# Substitutions in a minibinder against Mediator subunit 8

The target is Mediator of RNA polymerase II transcription subunit 8, from Sordariales.

Target sequence: MASNHPTQAQPAKDSAQQEEEKLEDALYHLNQLHLQLRRLRSALPRMLEPLNTKQPSPEAMYAAFMQSVDSTTKELGSFRDALGSPETKAIWNRVNASQKRDPKGIKQWRAVDDPFWGDPDRKRMKTE

Starting binder: NSLIDAVEELMKDIKKAPAKFARVIERRKERKRGGPPPDDEEEVEEEIKEIRRDLRRAVRRFLRFVDN

A model of the two together, with the target as the first chain:
Amino acid sequence: MASNHPTQAQPAKDSAQQEEEKLEDALYHLNQLHLQLRRLRSALPRMLEPLNTKQPSPEAMYAAFMQSVDSTTKELGSFRDALGSPETKAIWNRVNASQKRDPKGIKQWRAVDDPFWGDPDRKRMKTE
Amino acid sequence: NSLIDAVEELMKDIKKAPAKFARVIERRKERKRGGPPPDDEEEVEEEIKEIRRDLRRAVRRFLRFVDN
Repeated sequence: MASNHPTQAQPAKDSAQQEEEKLEDALYHLNQLHLQLRRLRSALPRMLEPLNTKQPSPEAMYAAFMQSVDSTTKELGSFRDALGSPETKAIWNRVNASQKRDPKGIKQWRAVDDPFWGDPDRKRMKTE
Repeated sequence: NSLIDAVEELMKDIKKAPAKFARVIERRKERKRGGPPPDDEEEVEEEIKEIRRDLRRAVRRFLRFVDN
């Protein structure tokens, strides 16, 4: 494998580098889904806040509650759309193909295996 | 995908809560127009407690699904 040592720009990527970059891109996407899900875990307190706050009237409480429900529904819709996105489908198809080739090679992922897991500043490592 | 189905089910469940609240508001308006005023502050509070309970149940069910 050619390296990017100081005397040359890297003119092309080999197959192993392309595979590693696709894995990193998939982990980036899975991290984004994880962050969305983590935010959804607080959805109950956020929806209930208007009901737990003193309001001038039941009508005012209803208006605030409607806003909180609408916001949470939008977050859920965004998560649903991300789960059905082409990026997620591509990851799923890749997992299925890998499972058919080497069913024993698939092991349960753990957060300790990815140093960037849960990092909102994670950089996307993209090439085509 | 069962996770997409779980998200859609949660969305349906949380949308029911505003409809329940809207019915409480409508009943309150009808009482003001057509009859002696009951103590609707306690009734409104009990409906709100039920709404909180229903939402807690729906979100817990979703989170148990996700964590399994």

All structures and binding effects here come from computation, not measurement.

## 1. V66->A

After V66->A, the binder is predicted to lose affinity relative to the starting design, our first baseline. V66, near the end of the binder's second helix, rests against target L37. The mutant has no reliable pose, but alanine is probably too short to cover that leucine. The valine stays.

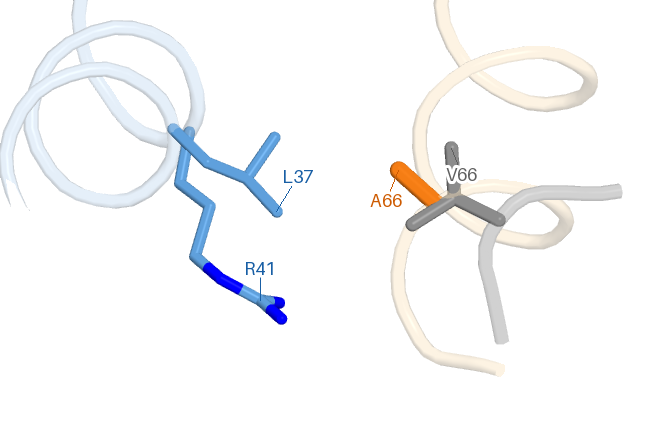
V66->A beside target L37 and R41, with the old side chain gray, the new one orange and target residues blue. Dashes in these pictures mark polar contacts in a single prediction; some don't hold up in repeat predictions, and the text doesn't count them.

## 2. V7->H

V7->H on the target: probable impairment, and a large one. In the binder's first helix, V7 sits against target L76 and F79. Histidine brings a bulkier, polar ring to this greasy patch, a likely reason the mutant cannot be placed with confidence. The baseline stands.

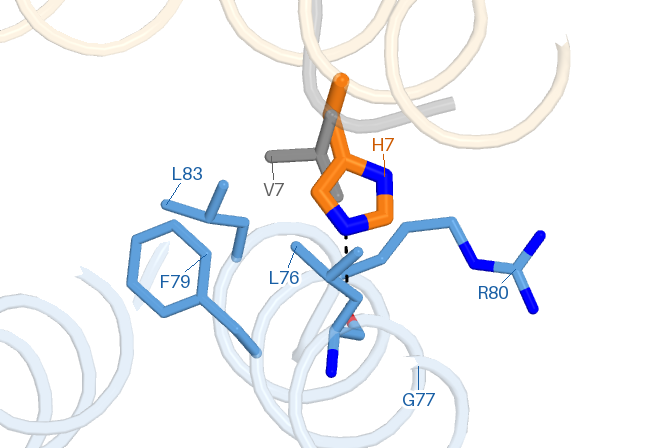
V7->H with target L76, G77, F79, R80 and L83.

## 3. M11->Y

For the M11->Y mutant, the interface is predicted to bind about as well as the baseline's. Methionine lies over target L76 and G77, whereas tyrosine keeps L76 and trades G77 for T73. Binder E8 also gains a salt bridge to target R80. The site seems to have room for a ring, but with no net benefit, M11 stays.

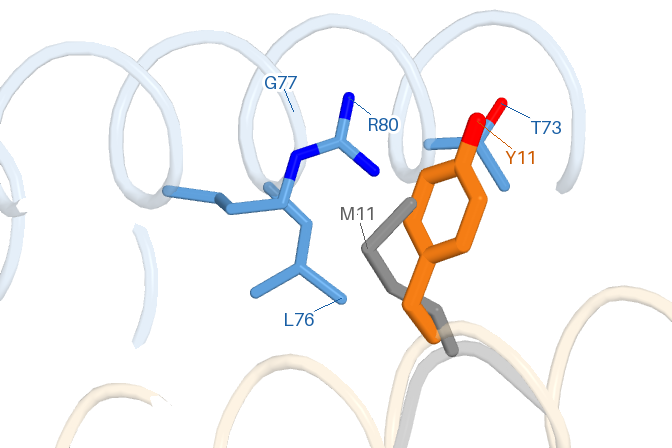
M11->Y with target T73, L76, G77 and R80.

## 4. V7->D + I14->H + R28->Y + R52->E

Once V7->D + I14->H + R28->Y + R52->E is introduced, the predicted interaction weakens sharply, and no dependable pose emerges. In the baseline, V7 meets target L76 and F79, and I14 meets target M47. Binder R28 touches target P58 and pairs with E59, while binder R52 lies along target L48 and L51 and hydrogen-bonds to N52.

Burying an aspartate at position 7 is a plausible cost, given the histidine result there, but no substitution can be singled out. The set is dropped.

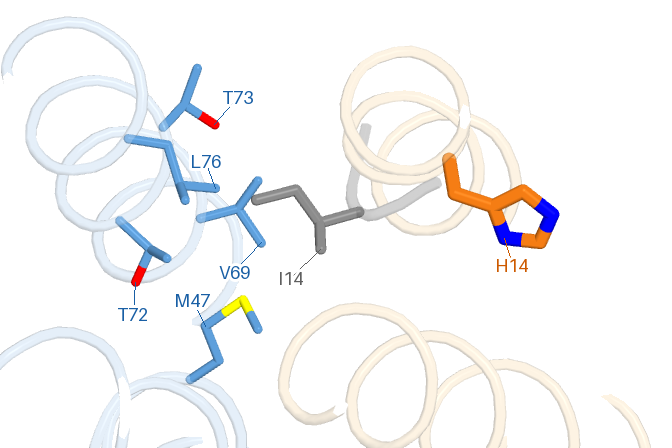
I14->H, overlaid on the baseline pose, with target M47, V69, T72, T73 and L76.

## 5. F21->M + V44->S + I48->M + D67->V

After F21->M + V44->S + I48->M + D67->V, the binder is expected to have lower affinity than the baseline. Binder F21 nestles among target L51, M61, Y62 and F65, with binder I48 also on L51 and M61. Binder V44 grazes target P58, and D67 forms a salt bridge with target R41.

The mutant gives up both an aromatic ring and the charge for that bridge. Either could matter, but its pose is uncertain and the effects cannot be separated. None is kept.

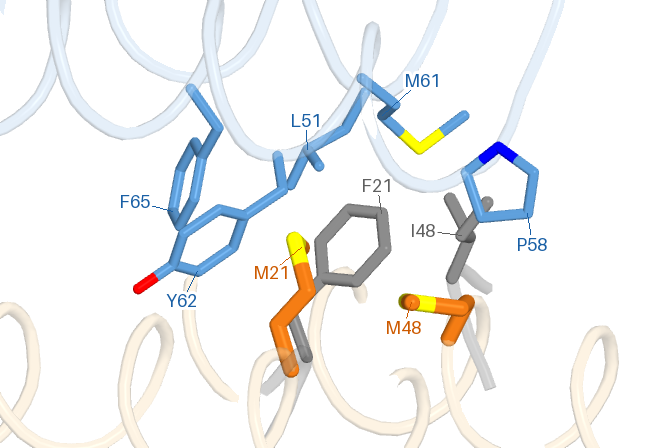
F21->M and I48->M with target L51, P58, M61, Y62 and F65.

## 6. L55->Q

L55->Q on the target: a probable large impairment. L55, midway along the binder's second helix, leans on target F65. Glutamine is of similar size but ends in an amide, which likely finds no hydrogen-bond partner in these oily surroundings. The mutant yields no trustworthy pose, and leucine remains.

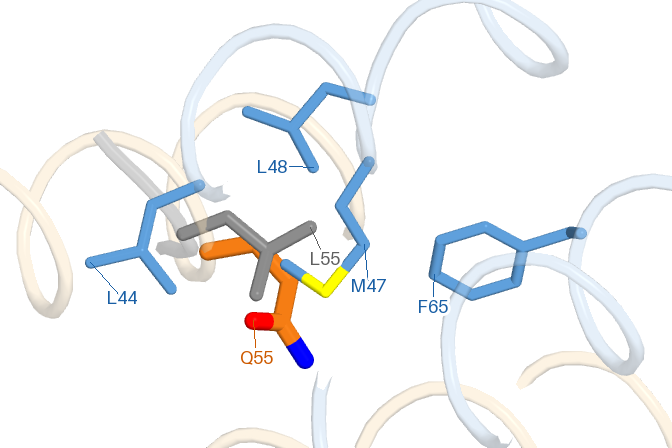
L55->Q with target L44, M47, L48 and F65.

## 7. I4->T

For the I4->T mutant, the interface is predicted to bind better. Isoleucine, near the binder's N-terminus, packs against target L83, while threonine only brushes R80 and L83. Neighboring binder L3 gains contact with target F79. A smaller residue may let the helix end settle differently, though the contacts do not establish this. The mutant becomes the baseline.

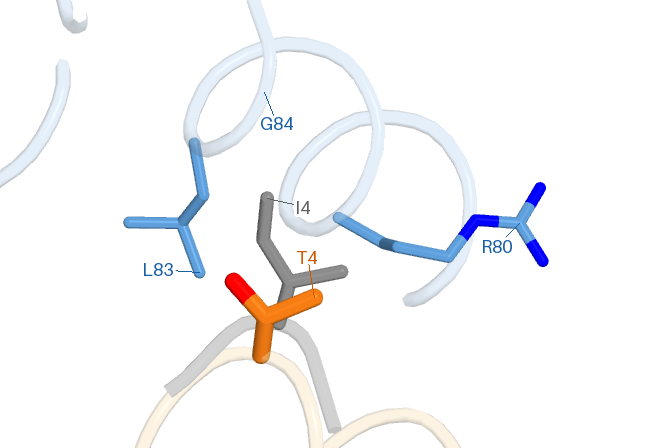
I4->T with target R80, L83 and G84.

## 8. E8->L + F21->Y + A22->F + I48->E

Once E8->L + F21->Y + A22->F + I48->E is introduced, the modelled interaction becomes much weaker. In the baseline, binder E8 lies against target R80, F21 occupies its hydrophobic pocket, A22 sits close to target Y62, and I48 covers target M61.

The mutant adds a hydroxyl in the pocket, a large ring where a methyl fitted, and a charge beside a methionine. Each could be disruptive, but without a credible pose these remain guesses. The baseline is unchanged.

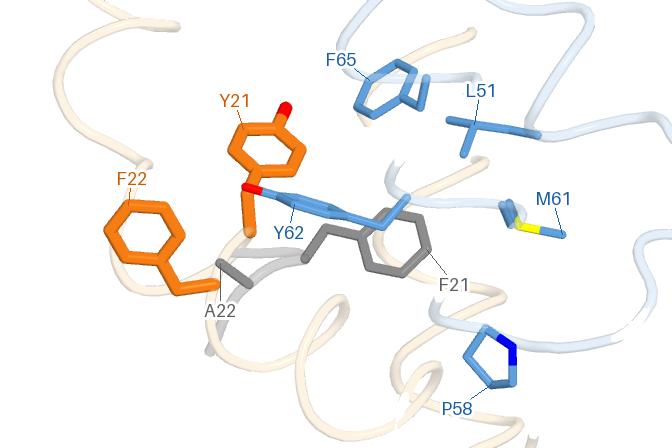
F21->Y and A22->F, overlaid on the baseline pose, with target L51, P58, M61, Y62 and F65.

## 9. L55->A

After L55->A, the binder is predicted to show a loss in affinity. In the current baseline, L55 spans target M47, L48 and F65, while alanine scarcely reaches L48. Binder P18 also loses target M66, and binder F21 loses target F65. Together with the glutamine mutant, this suggests that position 55 needs both bulk and nonpolar character. L55 is retained.

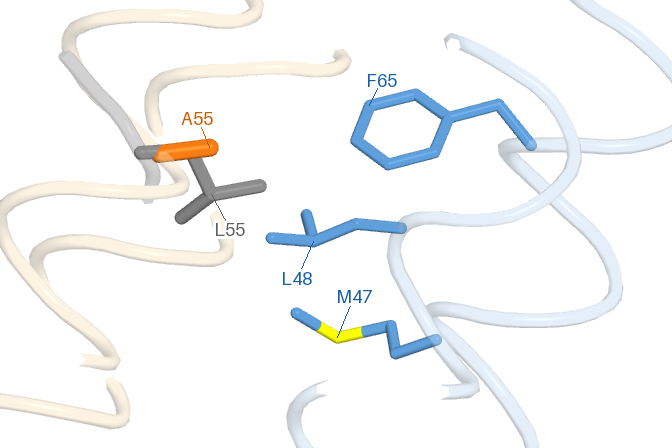
L55->A with target M47, L48 and F65.

## 10. D67->E

D67->E on the target: probable impairment. Near the binder's C-terminus, D67 makes a salt bridge with target R41, but glutamate makes only glancing contact. The charge is the same, so the extra methylene probably carries the carboxylate out of position. Aspartate stays.

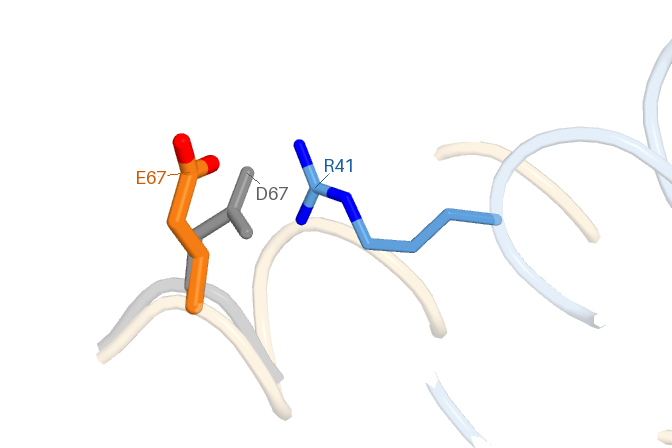
D67->E with target R41.

## 11. R28->Y + K29->Q + E47->N + V66->I

For the R28->Y + K29->Q + E47->N + V66->I mutant, predicted binding improves. Binder Y28 keeps the contact with target P58 but gives up arginine's salt bridge to E59. Q29, like the lysine before it, skims target E59, and binder position 47 has no consistent target contact either way. Binder I66 holds target L37 and now reaches R41 as well.

Extra nonpolar bulk at 66 would fit the predicted loss with alanine, but the gain belongs to the group. It also shows that Y28, part of mutant 4, is tolerable in this setting. All four substitutions enter the baseline.

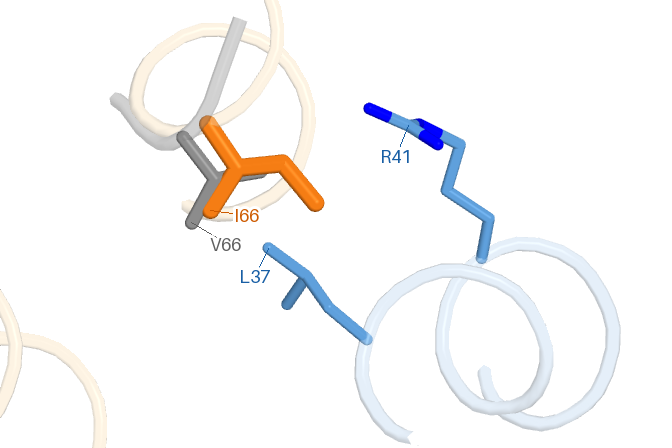
V66->I with target L37 and R41.

## 12. F21->Q

Once F21->Q is introduced, the computed interaction weakens greatly. The phenylalanine ring touches target L51, M61, Y62 and F65, and glutamine retains only Y62. Binder L55 loses target M47, and binder R56 loses target L48.

New contacts from binder V7, Q29 and I51, to target L76, E59 and F65 respectively, do not compensate. A slim polar side chain apparently cannot fill this pocket, so F21 remains.

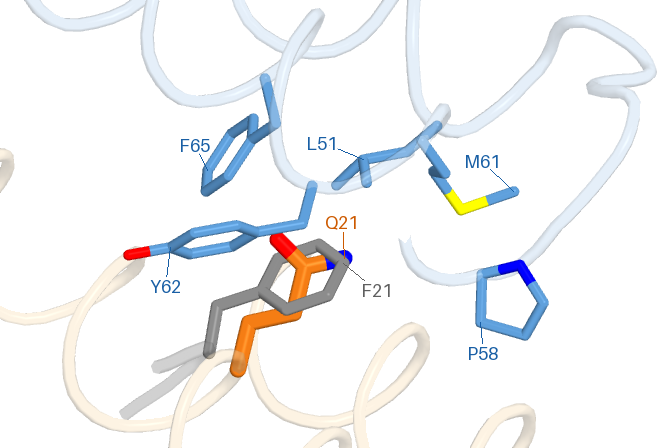
F21->Q with target L51, P58, M61, Y62 and F65.

## 13. L63->A

After L63->A, the binder is expected to bind more weakly than the baseline. L63, on the second helix, lies across target R41 and P45, whereas alanine hardly meets R41. Leucine probably works by covering the proline ring and the nonpolar stem of the arginine. It is kept.

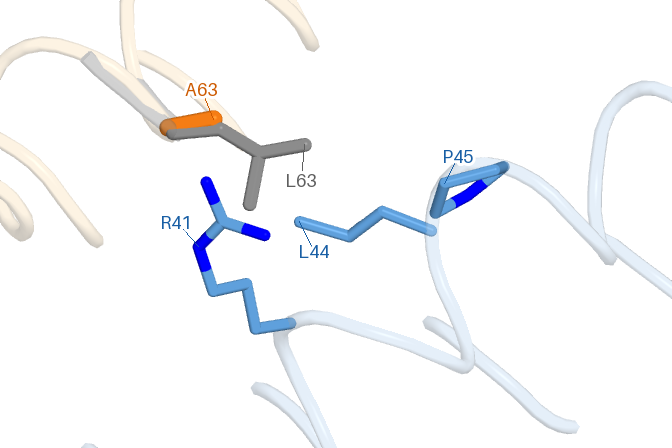
L63->A with target R41, L44 and P45.

## 14. I14->A + A22->T + R52->F + L63->M

I14->A + A22->T + R52->F + L63->M on the target: probable severe impairment. In the baseline, binder I14 contacts target M47 and V69, A22 contacts target Y62, and L63 contacts target R41 and P45. Binder R52 rests on target L51 and hydrogen-bonds to its backbone and to target N52.

Phenylalanine cannot make those bonds, and alanine at 14 removes nonpolar bulk. Both are reasonable suspects, but the pose is unresolved and neither is isolated. The set is discarded.

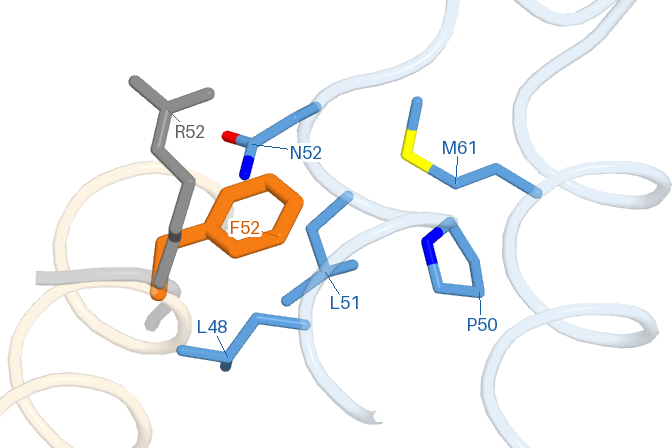
R52->F, overlaid on the baseline pose, with target L48, P50, L51, N52 and M61.

## 15. D40->A

For the D40->A mutant, the interface is predicted to bind better. Neither residue at this position in the binder's second helix makes lasting contact with the target, although distant binder V7 gains target L76. The contacts do not explain the improvement. Alanine may favor the helix or ease repulsion within an acidic stretch of the binder. A40 joins the baseline.

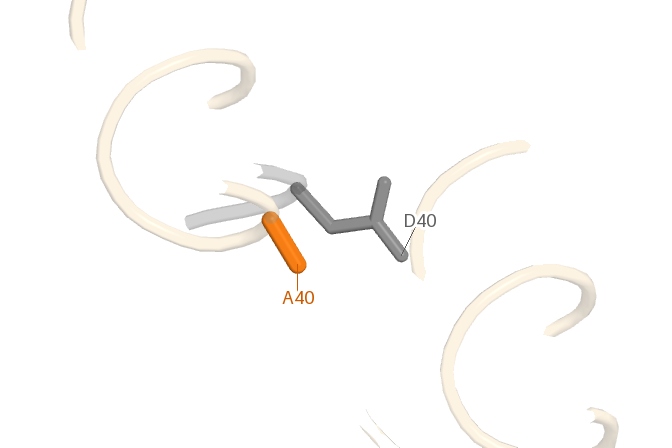
D40->A, with no target residue near enough to draw.

## 16. T4->I

Once T4->I is introduced, the predicted interaction persists essentially unaltered. Isoleucine restores packing against target L83, which threonine only grazes, and binder I14 gains target V69. These contacts bring no clear benefit, yet threonine's earlier advantage does not recur, so any preference here seems to depend on the rest of the binder. T4 stays.

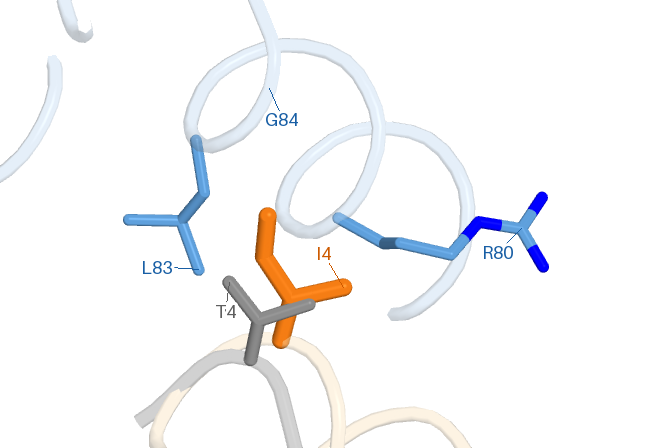
T4->I with target R80, L83 and G84.

## What this target wants from a binder

The best design is mutant 15, which carries I4->T + R28->Y + K29->Q + D40->A + E47->N + V66->I. It has a confidently modelled interface and is predicted to bind far better than the starting binder.

Final binder: NSLTDAVEELMKDIKKAPAKFARVIERYQERKRGGPPPDAEEEVEENIKEIRRDLRRAVRRFLRFIDN

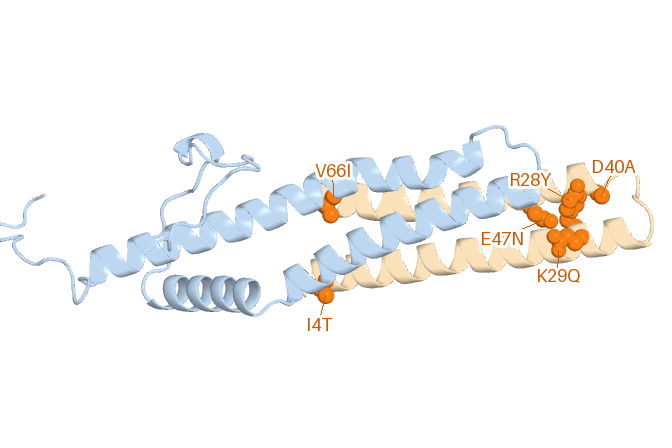
The final complex, with the target pale blue, the binder pale orange and side chains that differ from the start as orange spheres.

The predictions favor a continuous nonpolar face across both binder helices. It calls for an aromatic F21 among target L51, M61, Y62 and F65, a full-sized hydrophobe such as L55 against target M47, L48 and F65, and a compact nonpolar V7 on target L76 and F79. Toward the binder's C-terminus, L63 covers target R41 and P45, and a branched residue at 66 covers target L37.

Among polar contacts, the predictions prefer aspartate to glutamate at binder position 67, opposite target R41. The final model also has hydrogen bonds from binder R52 to target N52 and the L51 backbone, and from binder Q29 to target E59, though neither residue is tested alone. Binder positions 4 and 11 are more permissive, and position 40 shows that a predicted gain can arise away from the interface.

The changes to avoid, by these predictions, are polar side chains at binder positions 7, 21 and 55, which bring the largest single-substitution losses, and trimming positions 55, 63 or 66 to alanine.